# Redesigning a minibinder for a Rhodococcus single-stranded DNA-binding protein

The target is a single-stranded DNA-binding protein from Rhodococcus.

Target sequence: MALANLSGKGFIIGEIELKFIGDRPVANFPVAFNKDKKNESTGQWEKDKSAVIRCAAWGPLAEFVKENFDAKTEIELSGEFYIRPYEKDGETRQSAELTVRTVSSPIPKRKSNNDAPADPWGSA

Starting binder sequence: SEEAREILRYLRELLRRIERFAEHEYLRELAEDFTRFFEQEIDYAEDWFREIEEGGEESEEDIEELLRYIENLRNSMEMVLDFFERKAAQ

Predicted complex (target, then binder):
Amino acid sequence: MALANLSGKGFIIGEIELKFIGDRPVANFPVAFNKDKKNESTGQWEKDKSAVIRCAAWGPLAEFVKENFDAKTEIELSGEFYIRPYEKDGETRQSAELTVRTVSSPIPKRKSNNDAPADPWGSA
Amino acid sequence: SEEAREILRYLRELLRRIERFAEHEYLRELAEDFTRFFEQEIDYAEDWFREIEEGGEESEEDIEELLRYIENLRNSMEMVLDFFERKAAQ
């Protein structure tokens, strides 16, 4: 496959739709990926970058996702990424899509004893 | 700590059980993918435990952090194994 692979940790923001195309199951679900930034004027955290990606899982993976995940839960996933154009109300729009290869519940990362970020504004 | 060592041994047993589902035609590819993923996670946890032991006196905070990690890994592996066992029985 020549398309890009995408992986990351995100949130399922809609229902996981399980259906069959012929005898092959597919689960469709939207996942949001967000990165926050600190507003230096207010000191508050706000969204910096975000993406909503329409994920599809096939076969036994579709069944696994439907049985073990729900809307408003975190998910760690990877797969093949692409953009699909479509028409709605006379406008061309684009859908970011992922054909999922692997999923898991997020696993907490090891904290670093020496990698705590310095506070460049508060303690310097 | 002996608790972390026991959980790590159990994770290796869970991994072997998951790996056997690669013999199941419908589950083969998924079982291979999960085996590869979980093996990497267990290797990481075992290295982390070894670092704590080789660093001298075990601190309670270091061991507690590792225990949270491997307990969450165990839960994930049990979820996958339960799914595989149910599908193979169908």

All structures and outcomes described here are computed predictions, not measurements.

## The hydrophobic patch around target F64

The first candidate carries the swap M79K, and predicted binding goes up sharply. On binder helix 3, M79 lies against target F64 and N68. The lysine keeps only the F64 contact, and binder K87 loses its salt bridge to target E67. These contacts do not explain the gain. The candidate becomes the incumbent, the best design so far and the basis for further swaps.

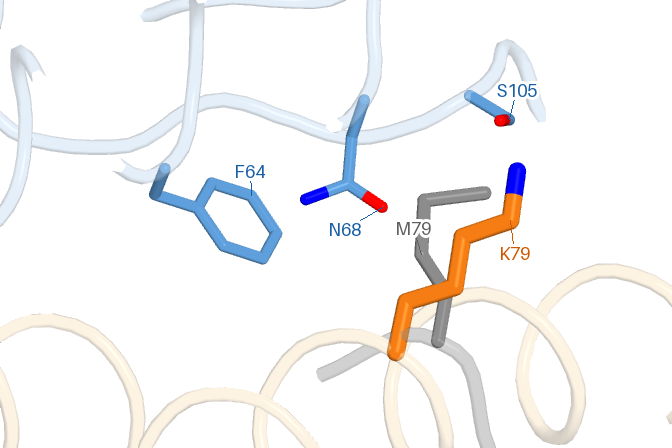
M79K beside target F64, N68 and S105, with the old side chain in gray, the new one in orange and target residues in blue. Each close-up shows one of several predicted models, with close polar atoms joined by dashes; some don't hold up in repeat predictions, and the text doesn't count them.

The L30F/F34Y/D62E candidate looks like a large improvement in predicted binding. On helix 2, F30 retains the leucine's contacts with target P60 and L61 and also reaches F64. Binder Y34 stays against target L61 and T102, gives up F64, and trades packing against V103 for a hydrogen bond to its backbone. On helix 3, the longer E62 forms a salt bridge with target R110, where D62 had no stable partner. Any of these changes could contribute, and all three swaps pass into the new incumbent.

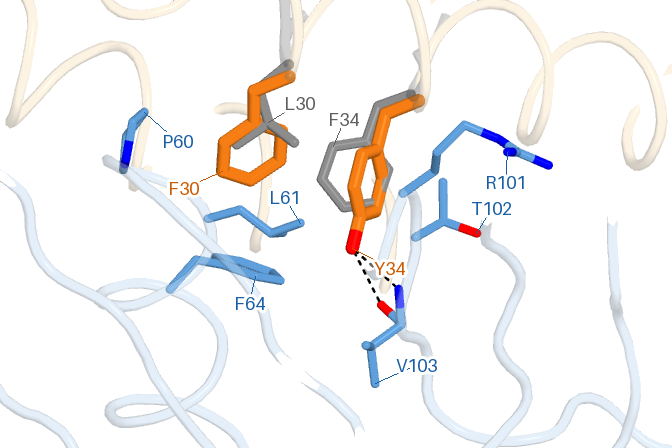
F34Y and L30F with target P60, L61, F64, R101, T102 and V103.

## Along the target from S104 to R110

I52V is predicted to be affinity-neutral. I52, on helix 2, has no lasting contact with the target, and the smaller valine only grazes target R110. A methyl group at the margin of the interface apparently matters little, and the incumbent stands.

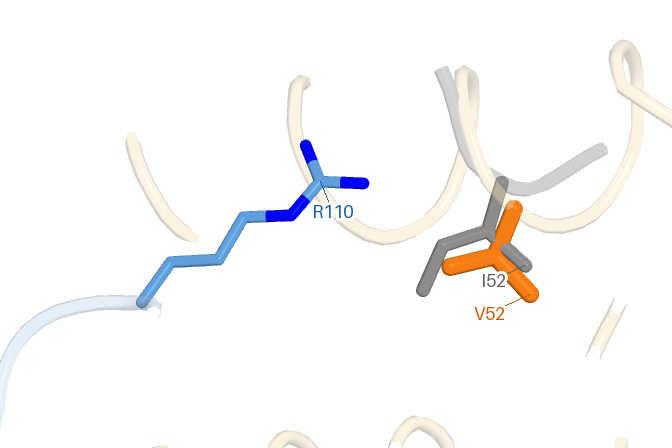
I52V near target R110.

One would expect the S76N candidate to bind about as tightly as the incumbent. The serine on helix 3 has no steady partner, whereas asparagine rests against target S104 and S105 and hydrogen bonds to the S105 backbone. Polar groups must shed water to pair up, which may cancel the benefit. S76 stays.

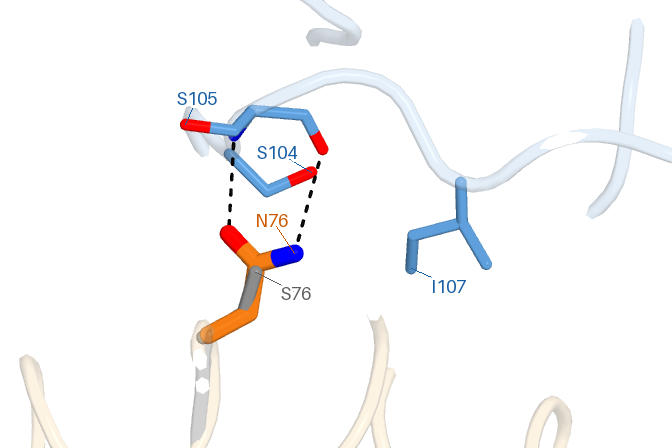
S76N with target S104, S105 and I107.

For E41H, the computed verdict is neutral. This helix 2 position exchanges a salt bridge to target K109 for packing against target I107, P120 and W121. Binder F37 and Y44 also pick up contacts with the target's tail, while binder L73 and F83 lose some packing. The gains and losses may balance, and the swap is not kept.

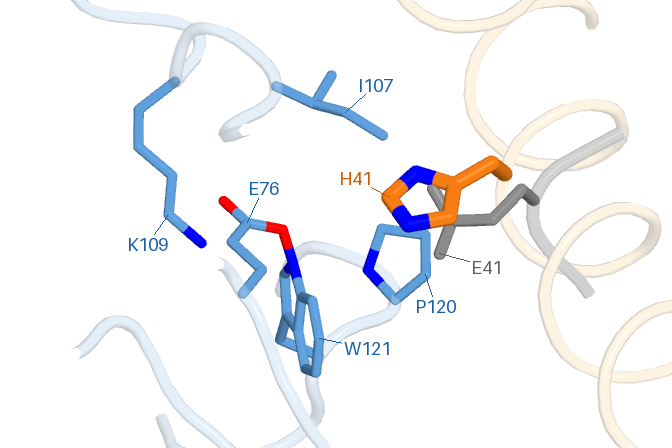
E41H with target E76, I107, K109, P120 and W121.

Modeled next is E51S, which appears to leave binding unaffected. The helix 2 glutamate forms a salt bridge with target R110, and serine replaces it with a hydrogen bond. A neutral polar partner seems sufficient, perhaps because binder E62 still supplies a negative charge. The incumbent retains E51.

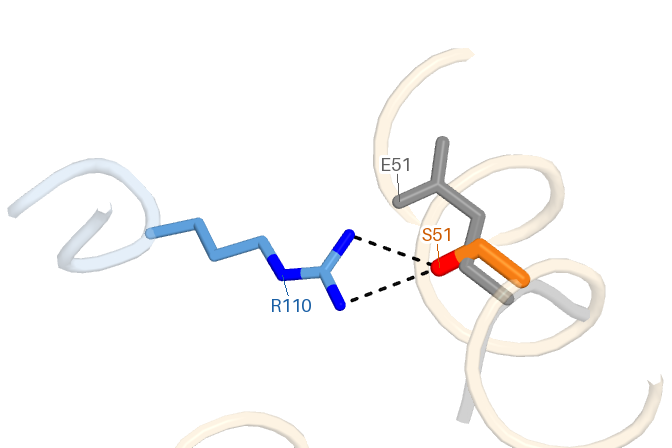
E51S beside target R110.

## Target P60, the V103 strand and the loop beyond

With L27I/Y34P/E62G/L73M, predicted binding goes down steeply. The candidate cannot be placed on the target with confidence, so its contacts are unknown. In the incumbent, L27 touches target P60, Y34 bonds to the backbone of target V103, E62 pairs with target R110, and L73 meets target I107. Proline lacks the amide hydrogen that a helix needs, and glycine favors flexibility, so damage to the helices is plausible. No single swap can be blamed, and all are discarded.

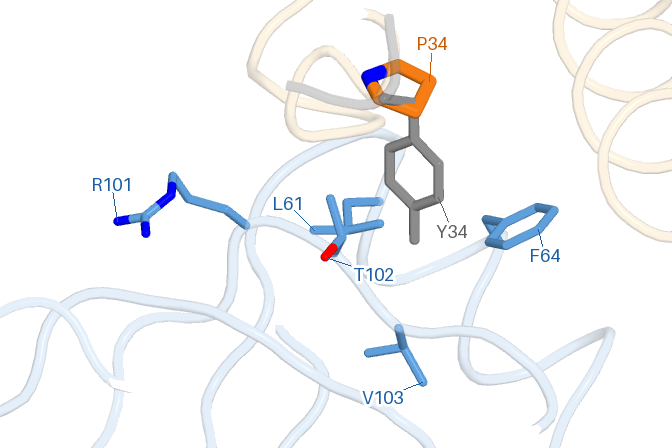
Y34P, with the candidate laid onto the incumbent's pose, near target L61, F64, R101, T102 and V103.

Y34R looks like a step backward in the prediction. Arginine preserves the hydrogen bond to the target V103 backbone and adds one to S104, but loses the ring's packing against L61 and T102. Nearby, binder D33 and F37 also lose contacts with the target strand. Hydrogen bonds seem a poor substitute for packing here, and Y34 remains.

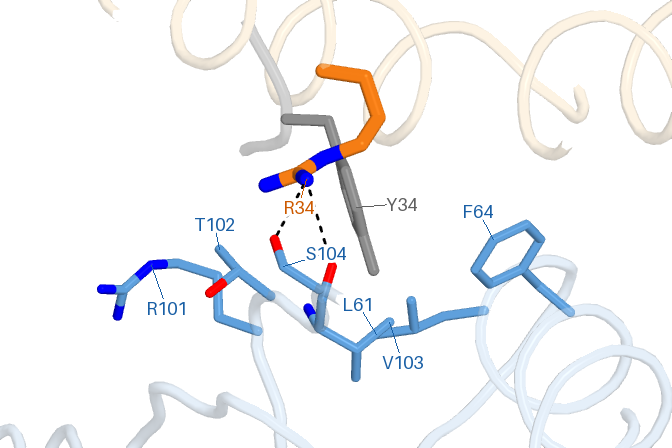
Y34R with target L61, F64, R101, T102, V103 and S104.

L27V is predicted to be strongly affinity-reducing. Both side chains reach from helix 2 to target P60, and the only contact lost is between binder F37 and target T102, which hardly accounts for so large a drop. Valine is shorter, branches close to the backbone and favors helices less than leucine, so it may alter how the helix sits. The swap is rejected.

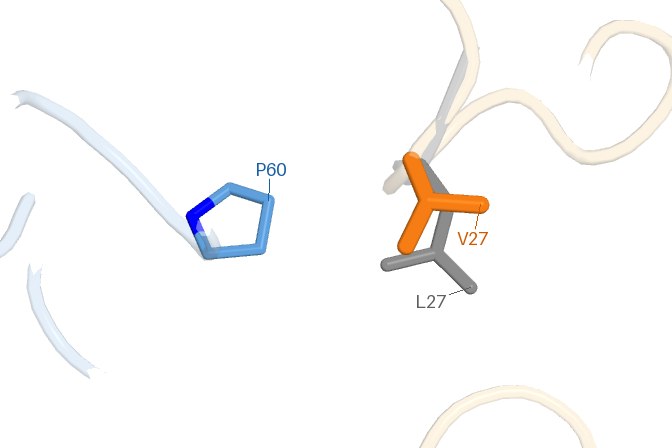
L27V beside target P60.

The N72A candidate is expected to bind about as tightly as the incumbent. On helix 3, the asparagine touches target I107, while alanine touches P108 instead. Target I107 also gains binder E41 as a neighbor and loses binder L73. The amide seems dispensable, but removing it brings no advantage, so N72 stays.

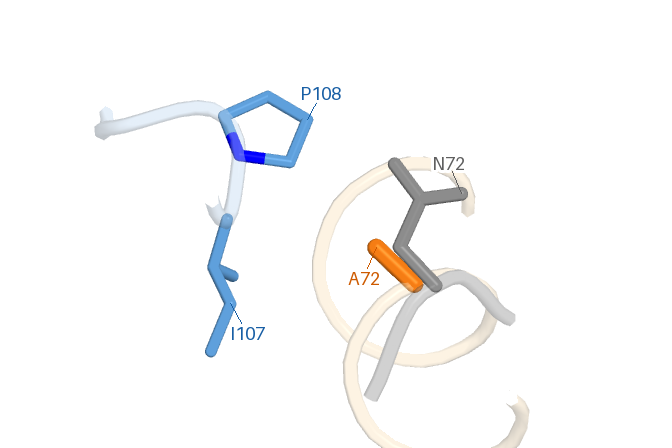
N72A with target I107 and P108.

Y34F restores the starting residue, and the predicted verdict is neutral. Phenylalanine cannot hydrogen bond to the target V103 backbone, but it packs against that residue as well as L61 and T102. Together with Y34R, this suggests that the ring matters more than the hydroxyl. It also hints that the earlier triple swap owes more to L30F, D62E or both. The incumbent keeps its tyrosine.

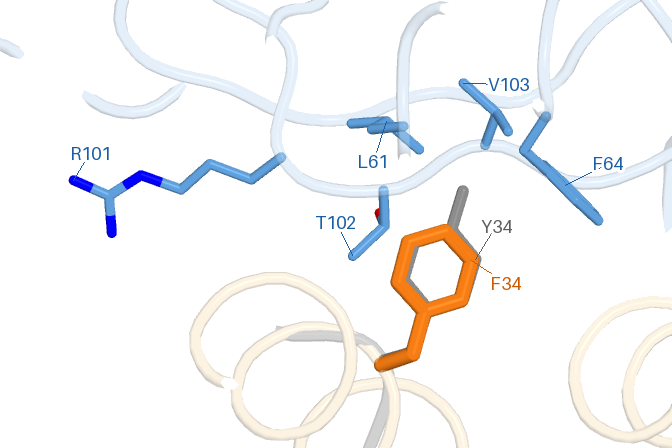
Y34F with target L61, F64, R101, T102 and V103.

When E51K/E62R/N72D/V80I is modeled, it appears to impair binding severely. Binder positions 51 and 62 both lose their salt bridges to target R110, and binder W48 no longer lies against that arginine. D72 only brushes target P108 in place of I107, while I80 preserves the valine's contact with target F64. Putting two positive charges where an arginine had acidic partners is a likely cause, although the swaps are not tested separately. None is retained.

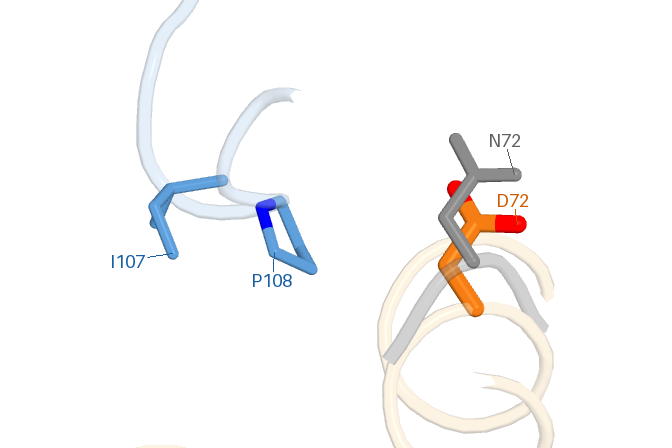
N72D with target I107 and P108.

With L73W, predicted binding stays put. Leucine and tryptophan both reach from helix 3 to target I107, and in the candidate, binder N72 and S76 gain hydrogen bonds to target S105. There seems to be room for a large ring but no reward for it, so L73 remains.

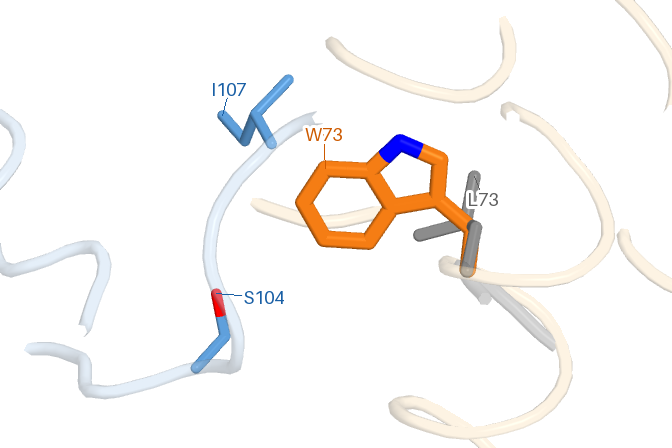
L73W with target S104 and I107.

## Helix 2 across target R101 and T102

D33N/F37L/E39L/I52V looks like an improvement in predicted binding. All four swaps lie on helix 2. N33 touches target R101 as the aspartate did, and L37 keeps the contact with target T102 while giving up S104. Position 39 has no steady target contact before or after, and V52 again only grazes target R110.

The contacts offer no clear explanation. Since I52V alone is neutral, the other swaps probably contribute, perhaps by changing the helix's stability or removing two negative charges. This candidate becomes the incumbent.

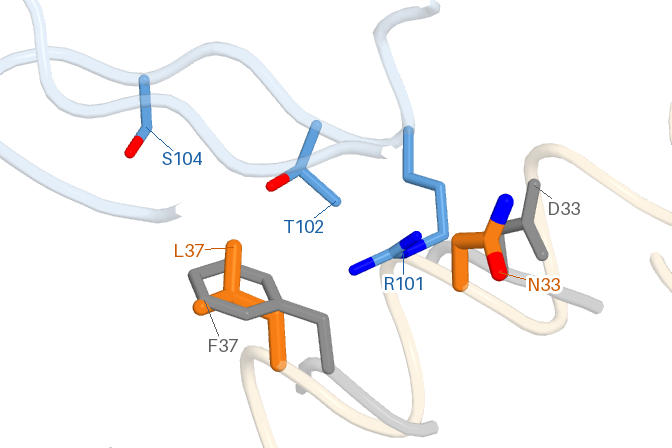
F37L and D33N with target R101, T102 and S104.

Y26I/N33E/E51Y is computed to reduce affinity greatly. E33 adds a salt bridge to its contact with target R101, but Y51 merely rests against target R110, without the former charge pairing. On helix 2, I26 scarcely reaches target P60, against which the tyrosine packed, and binder F30 loses target F64. Because E51S tolerates the loss of the same salt bridge, poorer coverage of the hydrophobic patch is a reasonable suspect, though an unproven one. The incumbent is unchanged.

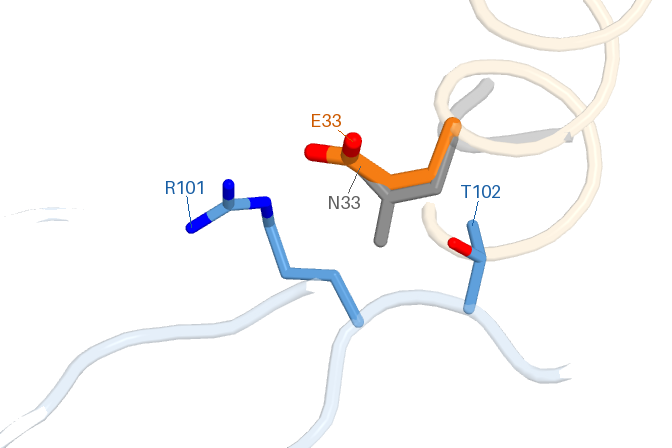
N33E with target R101 and T102.

One would expect Y26R/Y34K/E51K/F83S to bind far more weakly than the incumbent. No reliable placement emerges, so only the old contacts can guide interpretation. The swaps remove the binder rings that cover target P60 (Y26), L61 and T102 (Y34), and P60, E63, F64 and E67 (F83, on helix 3). They also reverse a charge beside target R110. The combined disruption probably explains the loss, and the candidate is set aside.

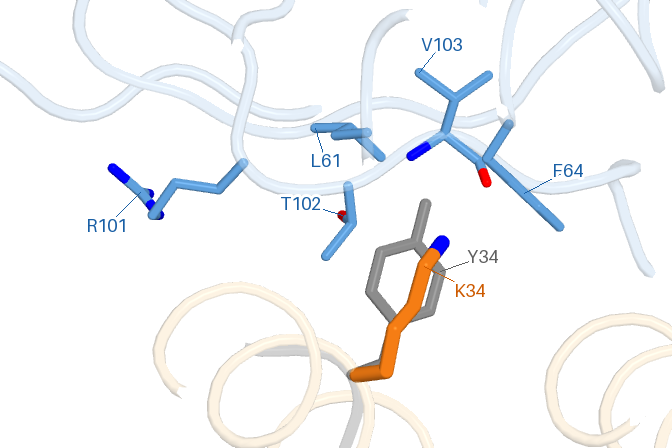
Y34K, with the candidate laid onto the incumbent's pose, near target L61, F64, R101, T102 and V103.

## The whole interface

The best design overall is L30F/D33N/F34Y/F37L/E39L/I52V/D62E/M79K. It is predicted to bind far better than the starting design, and its interface is modeled with confidence.

Final binder sequence: SEEAREILRYLRELLRRIERFAEHEYLREFAENYTRLFLQEIDYAEDWFREVEEGGEESEEEIEELLRYIENLRNSMEKVLDFFERKAAQ

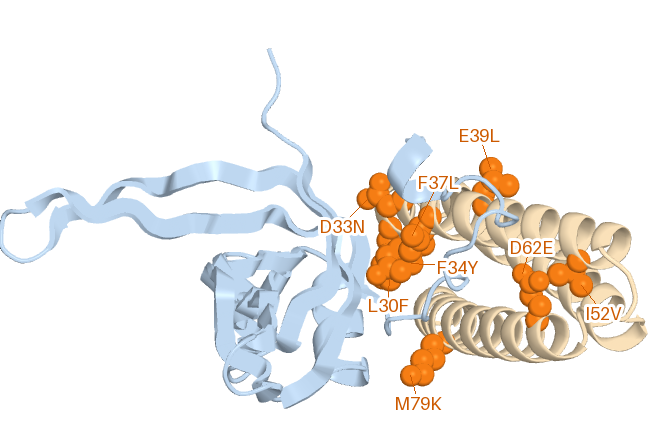
The final complex, with the target in pale blue, the binder in pale orange and side chains that differ from the start as orange spheres.

The predictions favor broad hydrophobic coverage of target P60, L61 and F64, supplied by aromatic rings at binder positions 26, 30 and 83, leucine at 27 and valine at 80. Beside this patch, binder R86 and K87 pair with target E67 and E63, respectively. At position 34, tyrosine and phenylalanine serve about equally well, while neighboring N33 and L37 lie along the target strand. Lysine is strongly favored over methionine at 79, although it has no steady target contact in the final model.

At the target's basic loop, the favored arrangement surrounds R110 with binder E51, E62 and W48, with serine tolerated at 51. Binder Y44, E65 and Y69 extend the contact across target I107 to K111. Extra contacts or bulk from the single swaps at 41, 73 and 76 bring no predicted benefit.

The predictions argue directly against valine at 27 and arginine at 34. Less directly, through combined swaps, they argue against putting proline or glycine in the helices, stripping rings from the hydrophobic face, and presenting positive charges to target R110.